Student: What is the starting design, and how does it sit on its target?

Tutor: It is a helical minibinder for a flavodoxin family protein from Methanomicrobiaceae. The structures and binding effects are computed predictions, plausible estimates rather than measurements.

Target: MNVLIIYAHPYPASFNAAMKDRAVDVLAQGGHEVKVSDLYAMKFKATLDLDDFPDPCNRSFFSLPNEMMAGYARGKLAPDVLAEIAKVKWAHLLLFQFPIWWSSAPAMLKGWIDRVFVQGFVVDLPNGRVYADGLLAGKKAMISATMGSATELYTEDGPHGDLNLHLKNLWHGTFEFCGMEVVPSFYVFNAGEMEEFQVEAELDRWEEYLRSVL

Starting binder: SSSSSSDEDLLSALRRRRASGDGGAALAEAERLLLKLIYLDENYGPNSSSKARRFMSAAAREAPARLMERLMERLRRLLGDDEHLAAFLRSR

Predicted starting complex, target first:
């Protein structure tokens, strides 16, 4: 299986980095091929803008969906976007590794989605190619997220509400909308407060989970 | 985090043996495995009161169970017929 890890954390010595590294090792040991988009190390541009369309098809009236579709069809998107699209085409599984910041994904990860998940590549709205008919049908997606806050904040009755519902914009509104099958999310809570043996236990649990779902 | 009486009994026994210079690397490994096992059981075990378990799918719950079984087997190999280990395993 071809696995693309989209990894978003600013610090190479972080727990998220350790999870990404353990995933690379486990997947390789299981005979999978792995590519990593280390968004912070790449200094990946997180802001979708006009520079993403180097040869616009209509300079008098900018239509984002039309420029995405035309640019994708013609291979005329920003070079870093085209490189990421090639990785997504290669992949059978997209594994998103990130910390929960403000009950959501980091801006860097959202920006990758905004710039890479272009119309005509992931969905075709004019022709109703969404959900079961989405253009990424046959691929899988998985969220692996970490938190520095206690689990009770994200229970249904907690002050933040149900964590799985918070992330529904990603697993349902984005991944399933594009036609991908969602693998159940993996969570680590209190990631900034763990002793060494707890870190090792969580990485071992992560390893076991990956083996069970792939 | 809190642990059961059998957890604390086994951990204390291992620490006393290590402090006396007994057993070397095997006892160090046993203590590491025990700490990981207690942590995993408290957070992800079938009787856990931890709310983290609430977010786990059925498949996700099997991963820590299999891991804990392997850790318990490794403890048996390292400690053999230890009376505190026997009590600990019965509590599981």
């Amino acid at each position: 299986m071809n696995v693309l890890i989209i990894y978003a954390h600013p610090y190479p010595a972080s727990f998220n980095a350790a999870m990404k590294d353990r995933a690379v090792d486990v997947l390789a040991q299981g005979g999978h091929e792995v590519k990593v988009s280390d968004l912070y190390a790449m200094k990946f541009k997180a802001t979708l803008d006009l520079d993403d369309f180097p040869d616009p098809c209509n300079r008098s009236f900018f239509s984002l969906p039309n420029e995405m579709m035309a640019g994708y069809a013609r291979g005329k998107l920003a070079p870093d976007v085209l490189a990421e699209i090639a990785k997504v085409k290669w992949a059978h599984l997209l594994l998103f590794q990130f910390p929960i910041w403000w009950s959501s994904a980091p801006a860097m990860l959202k920006g990758w989605i905004d710039r890479v998940f272009v119309q005509g590549f992931v969905v075709d709205l004019p022709n109703g190619r969404v959900y079961a008919d989405g253009l990424l049908a046959g691929k899988k997606a998985m969220i692996s997220a970490t938190m520095g806050s206690a689990t009770e904040l994200y229970t249904e009755d907690g002050p933040h509400g149900d964590l799985n519902l918070h992330l529904k914009n990603l697993w349902h509104g984005t991944f399933e909308f594009c036609g991908m099958e969602v693998v159940p999310s993996f969570y680590v809570f209190n990631a900034g407060e763990m002793e060494e043996f707890q870190v090792e236990a969580e990485l071992d649990r992560w390893e076991e989970y990956l083996r069970s779902v792939l | 985090s809190s642990s059961s009486s059998s957890d604390e009994d086994l951990l204390s026994a291992l620490r006393r043996r290590r402090a006396s210079g007994d057993g070397g690397a095997a006892l160090a490994e046993a203590e590491r495995l025990l700490l990981k096992l207690i942590y995993l059981d408290e957070n992800y075990g079938p009787n856990s009161s931890s709310k983290a378990r609430r977010f786990m799918s059925a498949a996700a719950r099997e991963a820590p169970a299999r891991l804990m079984e392997r850790l318990m087997e490794r403890l048996r190999r390292l400690l053999g017929d230890d009376e505190h280990l026997a009590a600990f395993l019965r509590s599981r």

Residues numbered up to 92 here are the binder's, and higher ones are the target's. The binder's second and fourth helices lie against the target helix running from Phe197 to Val213. Its third helix reaches a neighboring patch around Tyr154, Leu163, Tyr187 and Phe189.

Student: What happens with glutamine in place of Leu35, which rests against Phe197?

Tutor: Predicted affinity is higher, and this mutant becomes the template for further changes. Glutamine keeps the Phe197 contact, while Phe55 gains Thr155 and Ala52 loses Phe189. A polar tip may suit a partly exposed position, though the contacts offer no clear explanation.

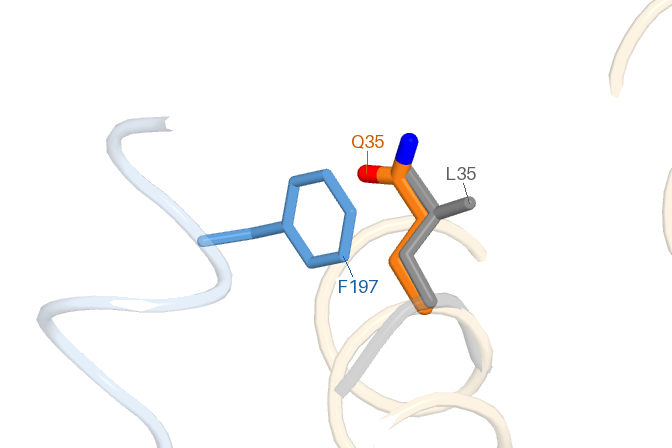
Glutamine in place of Leu35 beside Phe197, with the old side chain gray, the new one orange and the target blue. Dashes in these pictures mark polar contacts in a single prediction; the text follows the consensus of the predictions, so the two can differ.

Student: Tyr39 lies against Gln198, Ala201 and Glu202, and hydrogen-bonds to Glu202. How about asparagine there?

Tutor: That is predicted to weaken binding greatly, and no reliable bound arrangement emerges. Asparagine is probably too short to replace the ring's packing or reach Glu202.

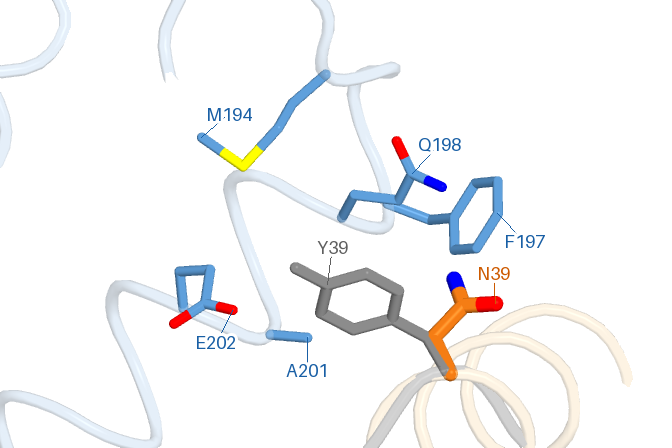
Asparagine in place of Tyr39, overlaid on the template's pose near Gln198, Ala201 and Glu202.

Student: Consider valine in place of Tyr39, glutamine in place of Tyr44 and aspartate in place of Ala52. Tyr44 packs against and hydrogen-bonds to Glu202 and Arg205, while Ala52 only grazes Thr151.

Tutor: This mutant is predicted to bind far more weakly, and its placement is uncertain. Removing both rings around Glu202 is a plausible cause, but the changes cannot be judged separately.

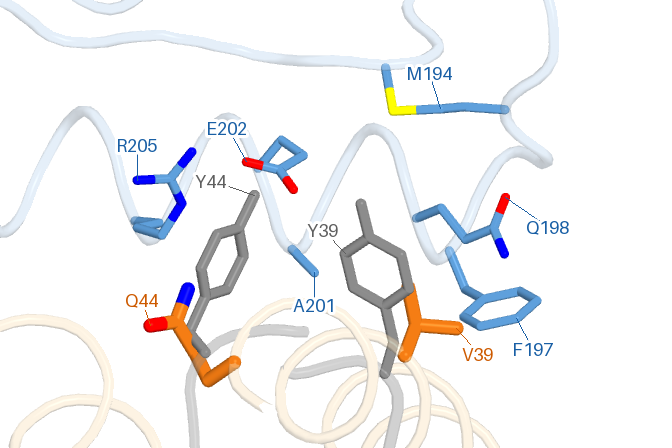
Valine in place of Tyr39 and glutamine in place of Tyr44, overlaid on the template's pose near Glu202 and Arg205.

Student: What about arginine in place of Lys51, which touches Glu152 and Thr155?

Tutor: Predicted affinity is much lower. Arginine keeps both the charge and those neighbors. Elsewhere Ala52 regains Phe189, but the Arg32 salt bridge to Glu200 disappears, as do the contacts of Phe55 with Thr155 and Pro64 with Arg205. The bulkier tip may nudge the whole binder out of position.

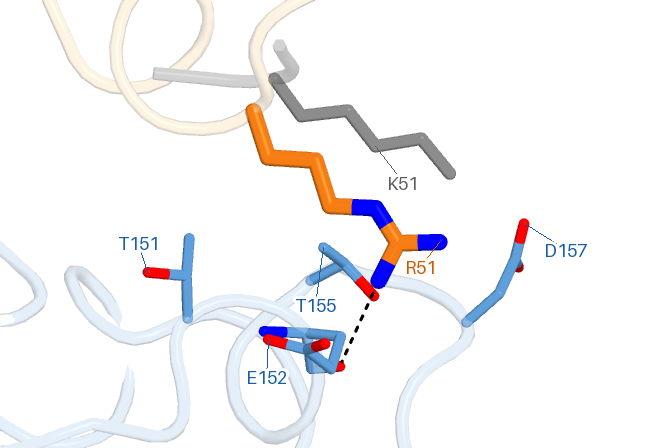
Arginine in place of Lys51, near Glu152 and Thr155.

Student: Suppose we put isoleucine in place of Tyr39, tyrosine in place of Ala52 and tyrosine in place of Ala63. The first borders Glu202, the second skims Thr151, and the third sits against Glu208 and Tyr209.

Tutor: Together they are predicted to weaken binding severely, leaving no dependable model of the complex. Losing Tyr39 could be enough, and large rings at the alanine positions may also crowd the interface.

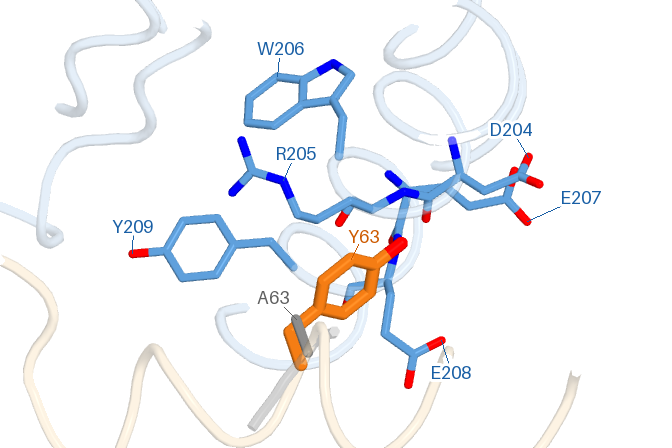
Tyrosine in place of Ala63, overlaid on the template's pose near Glu208 and Tyr209.

Student: Phe55 nestles among Thr151, Tyr154, Thr155, Leu163, Tyr187 and Phe189, while Arg66 and Arg70 form salt bridges with Glu208. What of leucine in place of Phe55, tyrosine in place of Arg66 and lysine in place of Arg70?

Tutor: Predicted affinity is lower. Leu55 holds only Phe189, Tyr66 hardly reaches Glu208, and Lys70 keeps its bridge but lies near the positive Arg211. Ser57 also leaves Pro184. Thinner packing and the missing Arg66 bridge may both contribute.

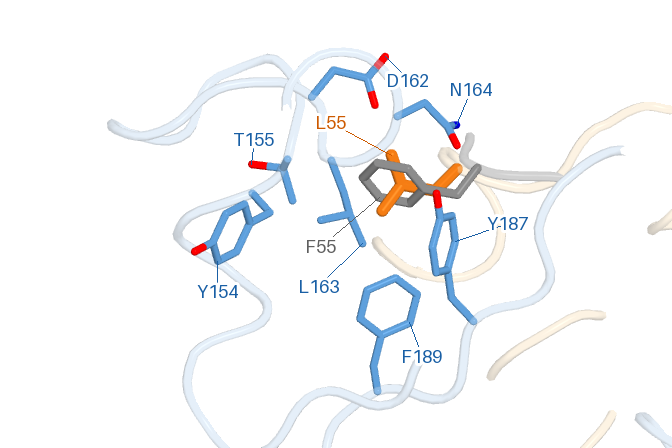
Leucine in place of Phe55, near Tyr154, Leu163, Tyr187 and Phe189.

Student: And asparagine in place of Pro64, which leans on Arg205?

Tutor: The mutant is predicted to bind more tightly and becomes the template. Asn64 only brushes Arg205, but Leu67 gains Glu208 and Ala52 regains Phe189, while Phe55 loses Thr155. Proline lacks the backbone NH used in helical hydrogen bonds, so replacing it may let the fourth helix settle better.

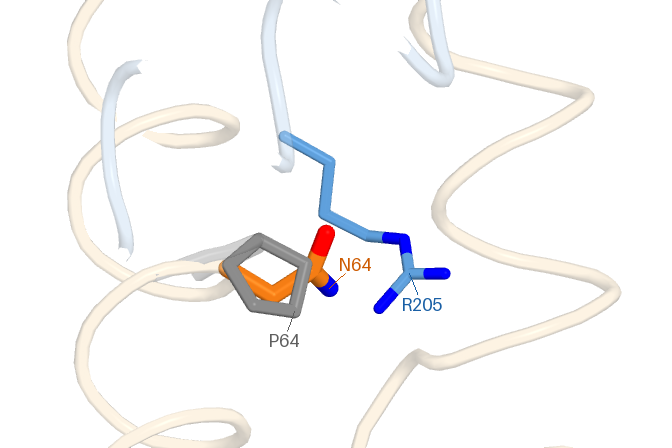
Asparagine in place of Pro64, beside Arg205.

Student: Lys36 touches Glu200 and Ala201 and forms a salt bridge with Asp204. What does methionine do there?

Tutor: Predicted affinity is about the same, so the template keeps lysine. Methionine gives up the bridge, retains the other contacts and adds Phe197. Extra nonpolar packing may offset the lost charge pair.

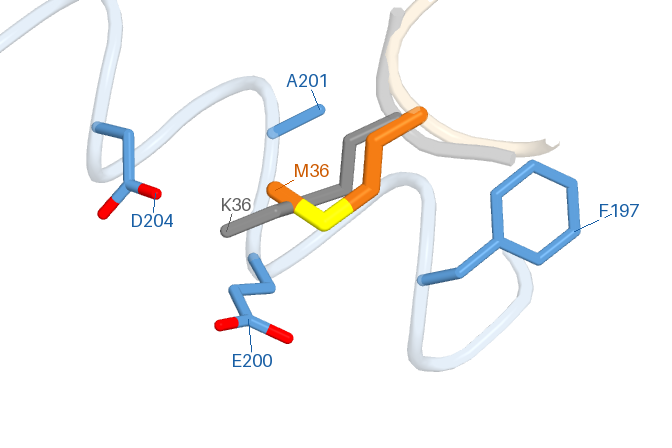
Methionine in place of Lys36, near Phe197, Glu200, Ala201 and Asp204.

Student: Take leucine in place of that same Lys36, serine in place of Ala63 and methionine in place of Leu67. Ala63 now touches Glu208, and Leu67 covers Asp204, Arg205 and Glu208.

Tutor: The combination is predicted to bind much more weakly. Yet the packing partners are unchanged, and only the Asp204 bridge goes. Since methionine at position 36 loses that bridge without an apparent penalty, the contacts leave this drop unexplained.

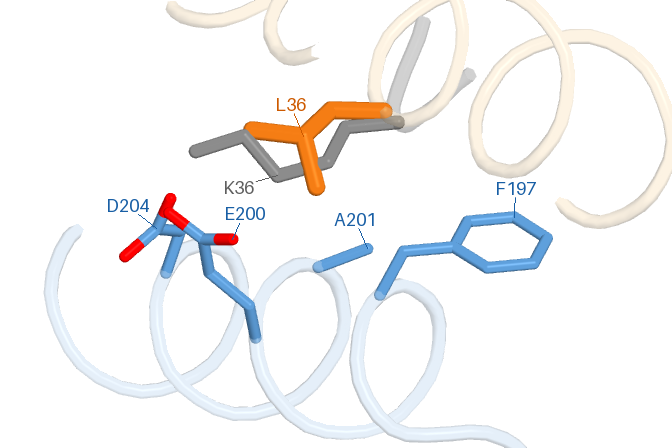
Leucine in place of Lys36, near Glu200, Ala201 and Asp204.

Student: How does serine fare in place of Ala52, against Phe189?

Tutor: It makes little difference to predicted affinity, and alanine stays. Serine touches Phe189 too, so another small side chain seems to fit equally well.

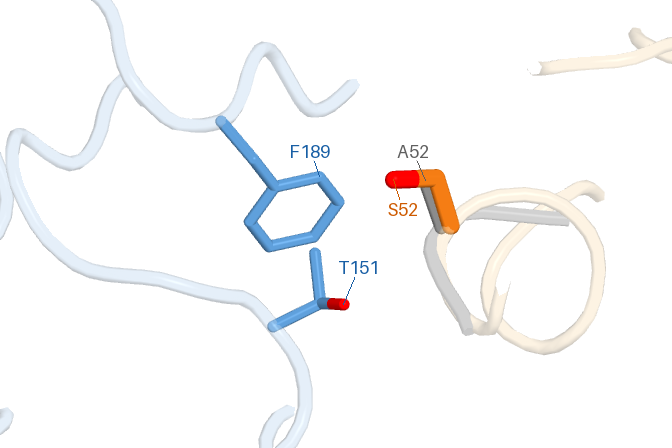
Serine in place of Ala52, near Thr151 and Phe189.

Student: What about alanine in place of Lys36, phenylalanine in place of Tyr44 and leucine in place of Ala63? The old residues bridge to Asp204, hydrogen-bond to Glu202 and Arg205, and touch Glu208, respectively.

Tutor: Predicted affinity is far lower, with no trustworthy binding position. Phenylalanine lacks tyrosine's hydrogen-bonding hydroxyl, alanine offers less reach than lysine, and leucine adds bulk at a close approach. Any of these could matter.

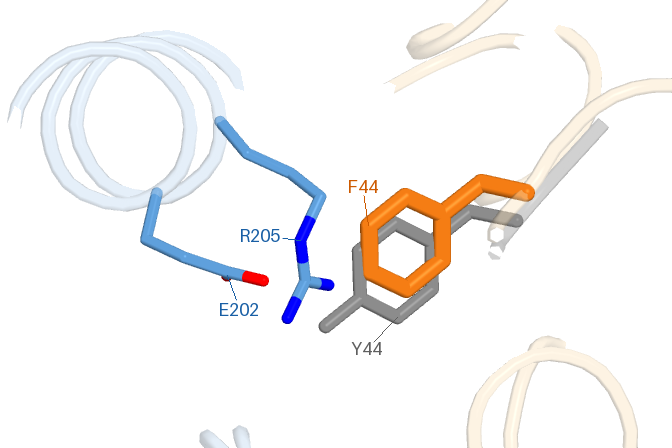
Phenylalanine in place of Tyr44, near Glu202 and Arg205.

Student: Phe55 now contacts Thr151, Tyr154, Leu163, Tyr187 and Phe189. What happens with isoleucine in its place?

Tutor: Predicted binding is essentially unchanged, and the template stands. Isoleucine keeps all those partners except Thr151. Ser57 leaves Pro184, while Arg54 gains a salt bridge to Asp157 and Arg66 a hydrogen bond to Ser212. This patch apparently accepts a nonaromatic side chain that packs well.

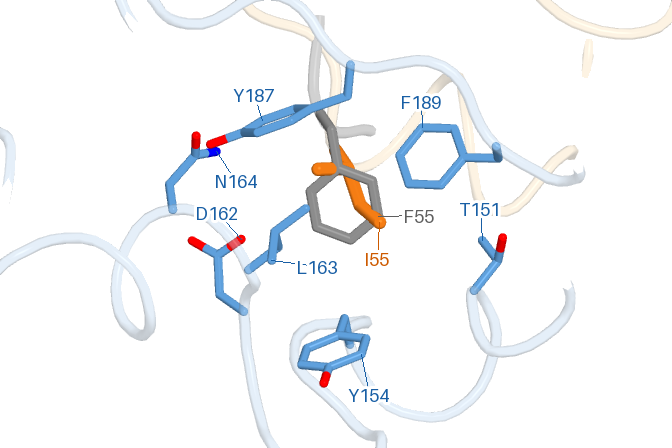
Isoleucine in place of Phe55, near Tyr154, Leu163, Tyr187 and Phe189.

Student: Consider serine in place of Ala13, tyrosine in place of Phe55 and isoleucine in place of Ala59. Ala13 has no lasting target contact, Phe55 occupies that same patch, and Ala59 skims Tyr209, Ser212 and Val213.

Tutor: These changes are predicted to strengthen binding, and all enter the template. Tyr55 hydrogen-bonds to the backbone of Tyr154 and Leu163 while packing against Leu163, Asn164, Tyr187 and Phe189. Ile59 settles against Tyr209, Arg66 hydrogen-bonds to Ser212, and Ser13 still makes no steady contact. The added hydroxyl at 55 and fuller packing at 59 are likely contributors, though neither is tested alone.

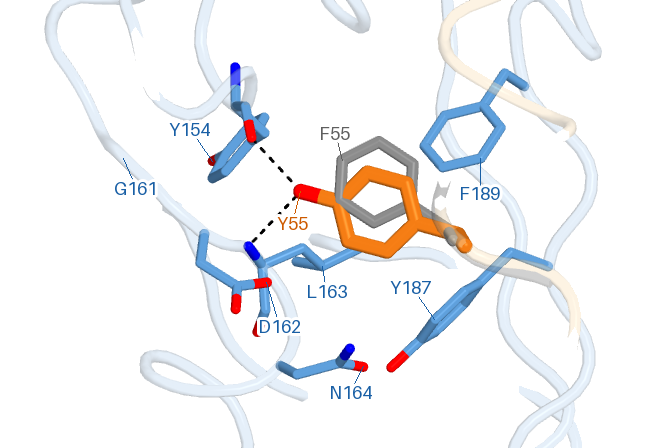
Tyrosine in place of Phe55, near Tyr154, Leu163, Asn164, Tyr187 and Phe189.

Student: Arg70 pairs with Glu208 but also lies near Arg211. How about leucine there?

Tutor: Predicted affinity hardly moves, so arginine stays. Leucine scarcely touches Glu208. Losing an attraction and a repulsion together may roughly cancel out.

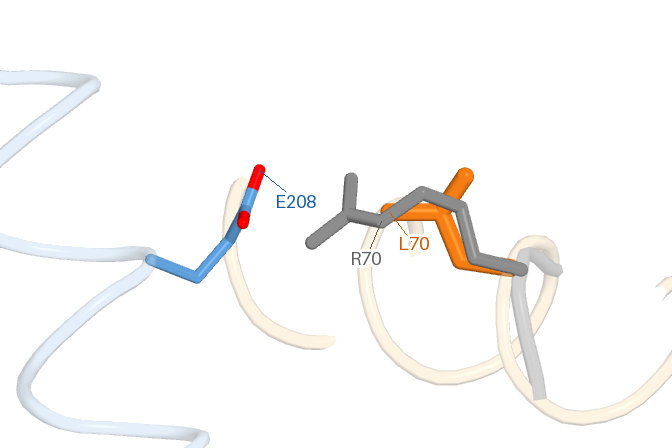
Leucine in place of Arg70, beside Glu208.

Student: And lysine in place of Tyr39, threonine in place of Lys51 and tyrosine in place of Ala63? The old residues meet Gln198, Ala201 and Glu202; Thr155; and Glu208, respectively.

Tutor: This mutant is predicted to bind far more weakly. Lys39 lies against Phe197 and Gln198, missing Glu202 despite its opposite charge. Thr51 touches Thr151, Tyr63 touches Ser212, and Arg66 loses both Glu208 and Ser212. The tyrosine at 63 may displace Arg66, though losing Tyr39 could itself explain the drop.

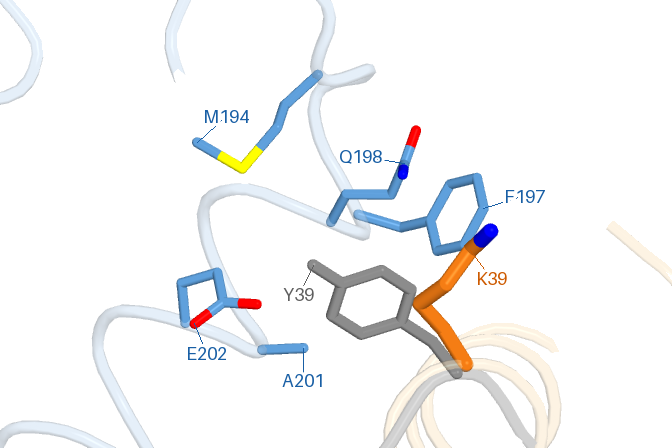
Lysine in place of Tyr39, near Phe197, Gln198, Ala201 and Glu202.

Student: Which design comes out best overall?

Tutor: The template carrying Ser13, Gln35, Tyr55, Ile59 and Asn64. It is predicted to bind much more tightly than the starting design, and its interface is modelled with confidence.

Final binder: SSSSSSDEDLLSSLRRRRASGDGGAALAEAERLLQKLIYLDENYGPNSSSKARRYMSAIAREANARLMERLMERLRRLLGDDEHLAAFLRSR

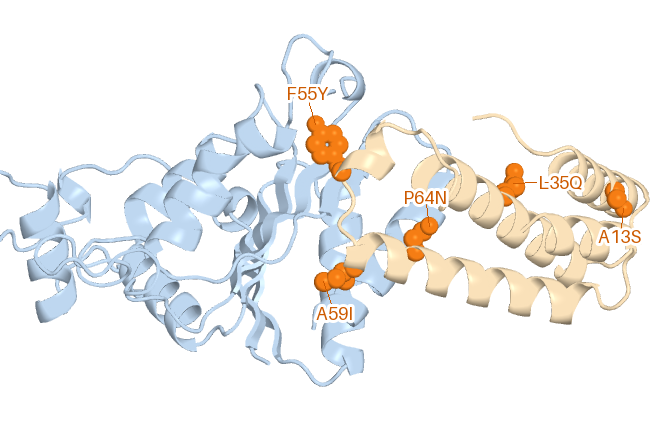
The final complex, with the target pale blue, the binder pale orange and side chains that differ from the start as orange spheres.

Student: So what does this target want from a binder?

Tutor: The predictions favor tyrosines at 39 and 44, combining ring packing with hydrogen bonds around Glu202 and Arg205. The evidence is firmest for Tyr39, since Tyr44 changes only alongside others. The Leu163, Tyr187 and Phe189 patch suits a substantial hydrophobic side chain at 55. Tyrosine there also reaches the target's backbone, and it is favored together with isoleucine at 59 against Tyr209.

The best design also has Leu40 and Leu67 along the target helix and Arg66 paired with Glu208. Glutamine is preferred to leucine at 35, and asparagine to proline at 64. The salt bridges from 36 and 70 each look dispensable, and 52 accepts alanine or serine.

The predictions argue against replacing Tyr39 or putting arginine at 51. They also suggest keeping Ala63, although every substitution there comes with other changes.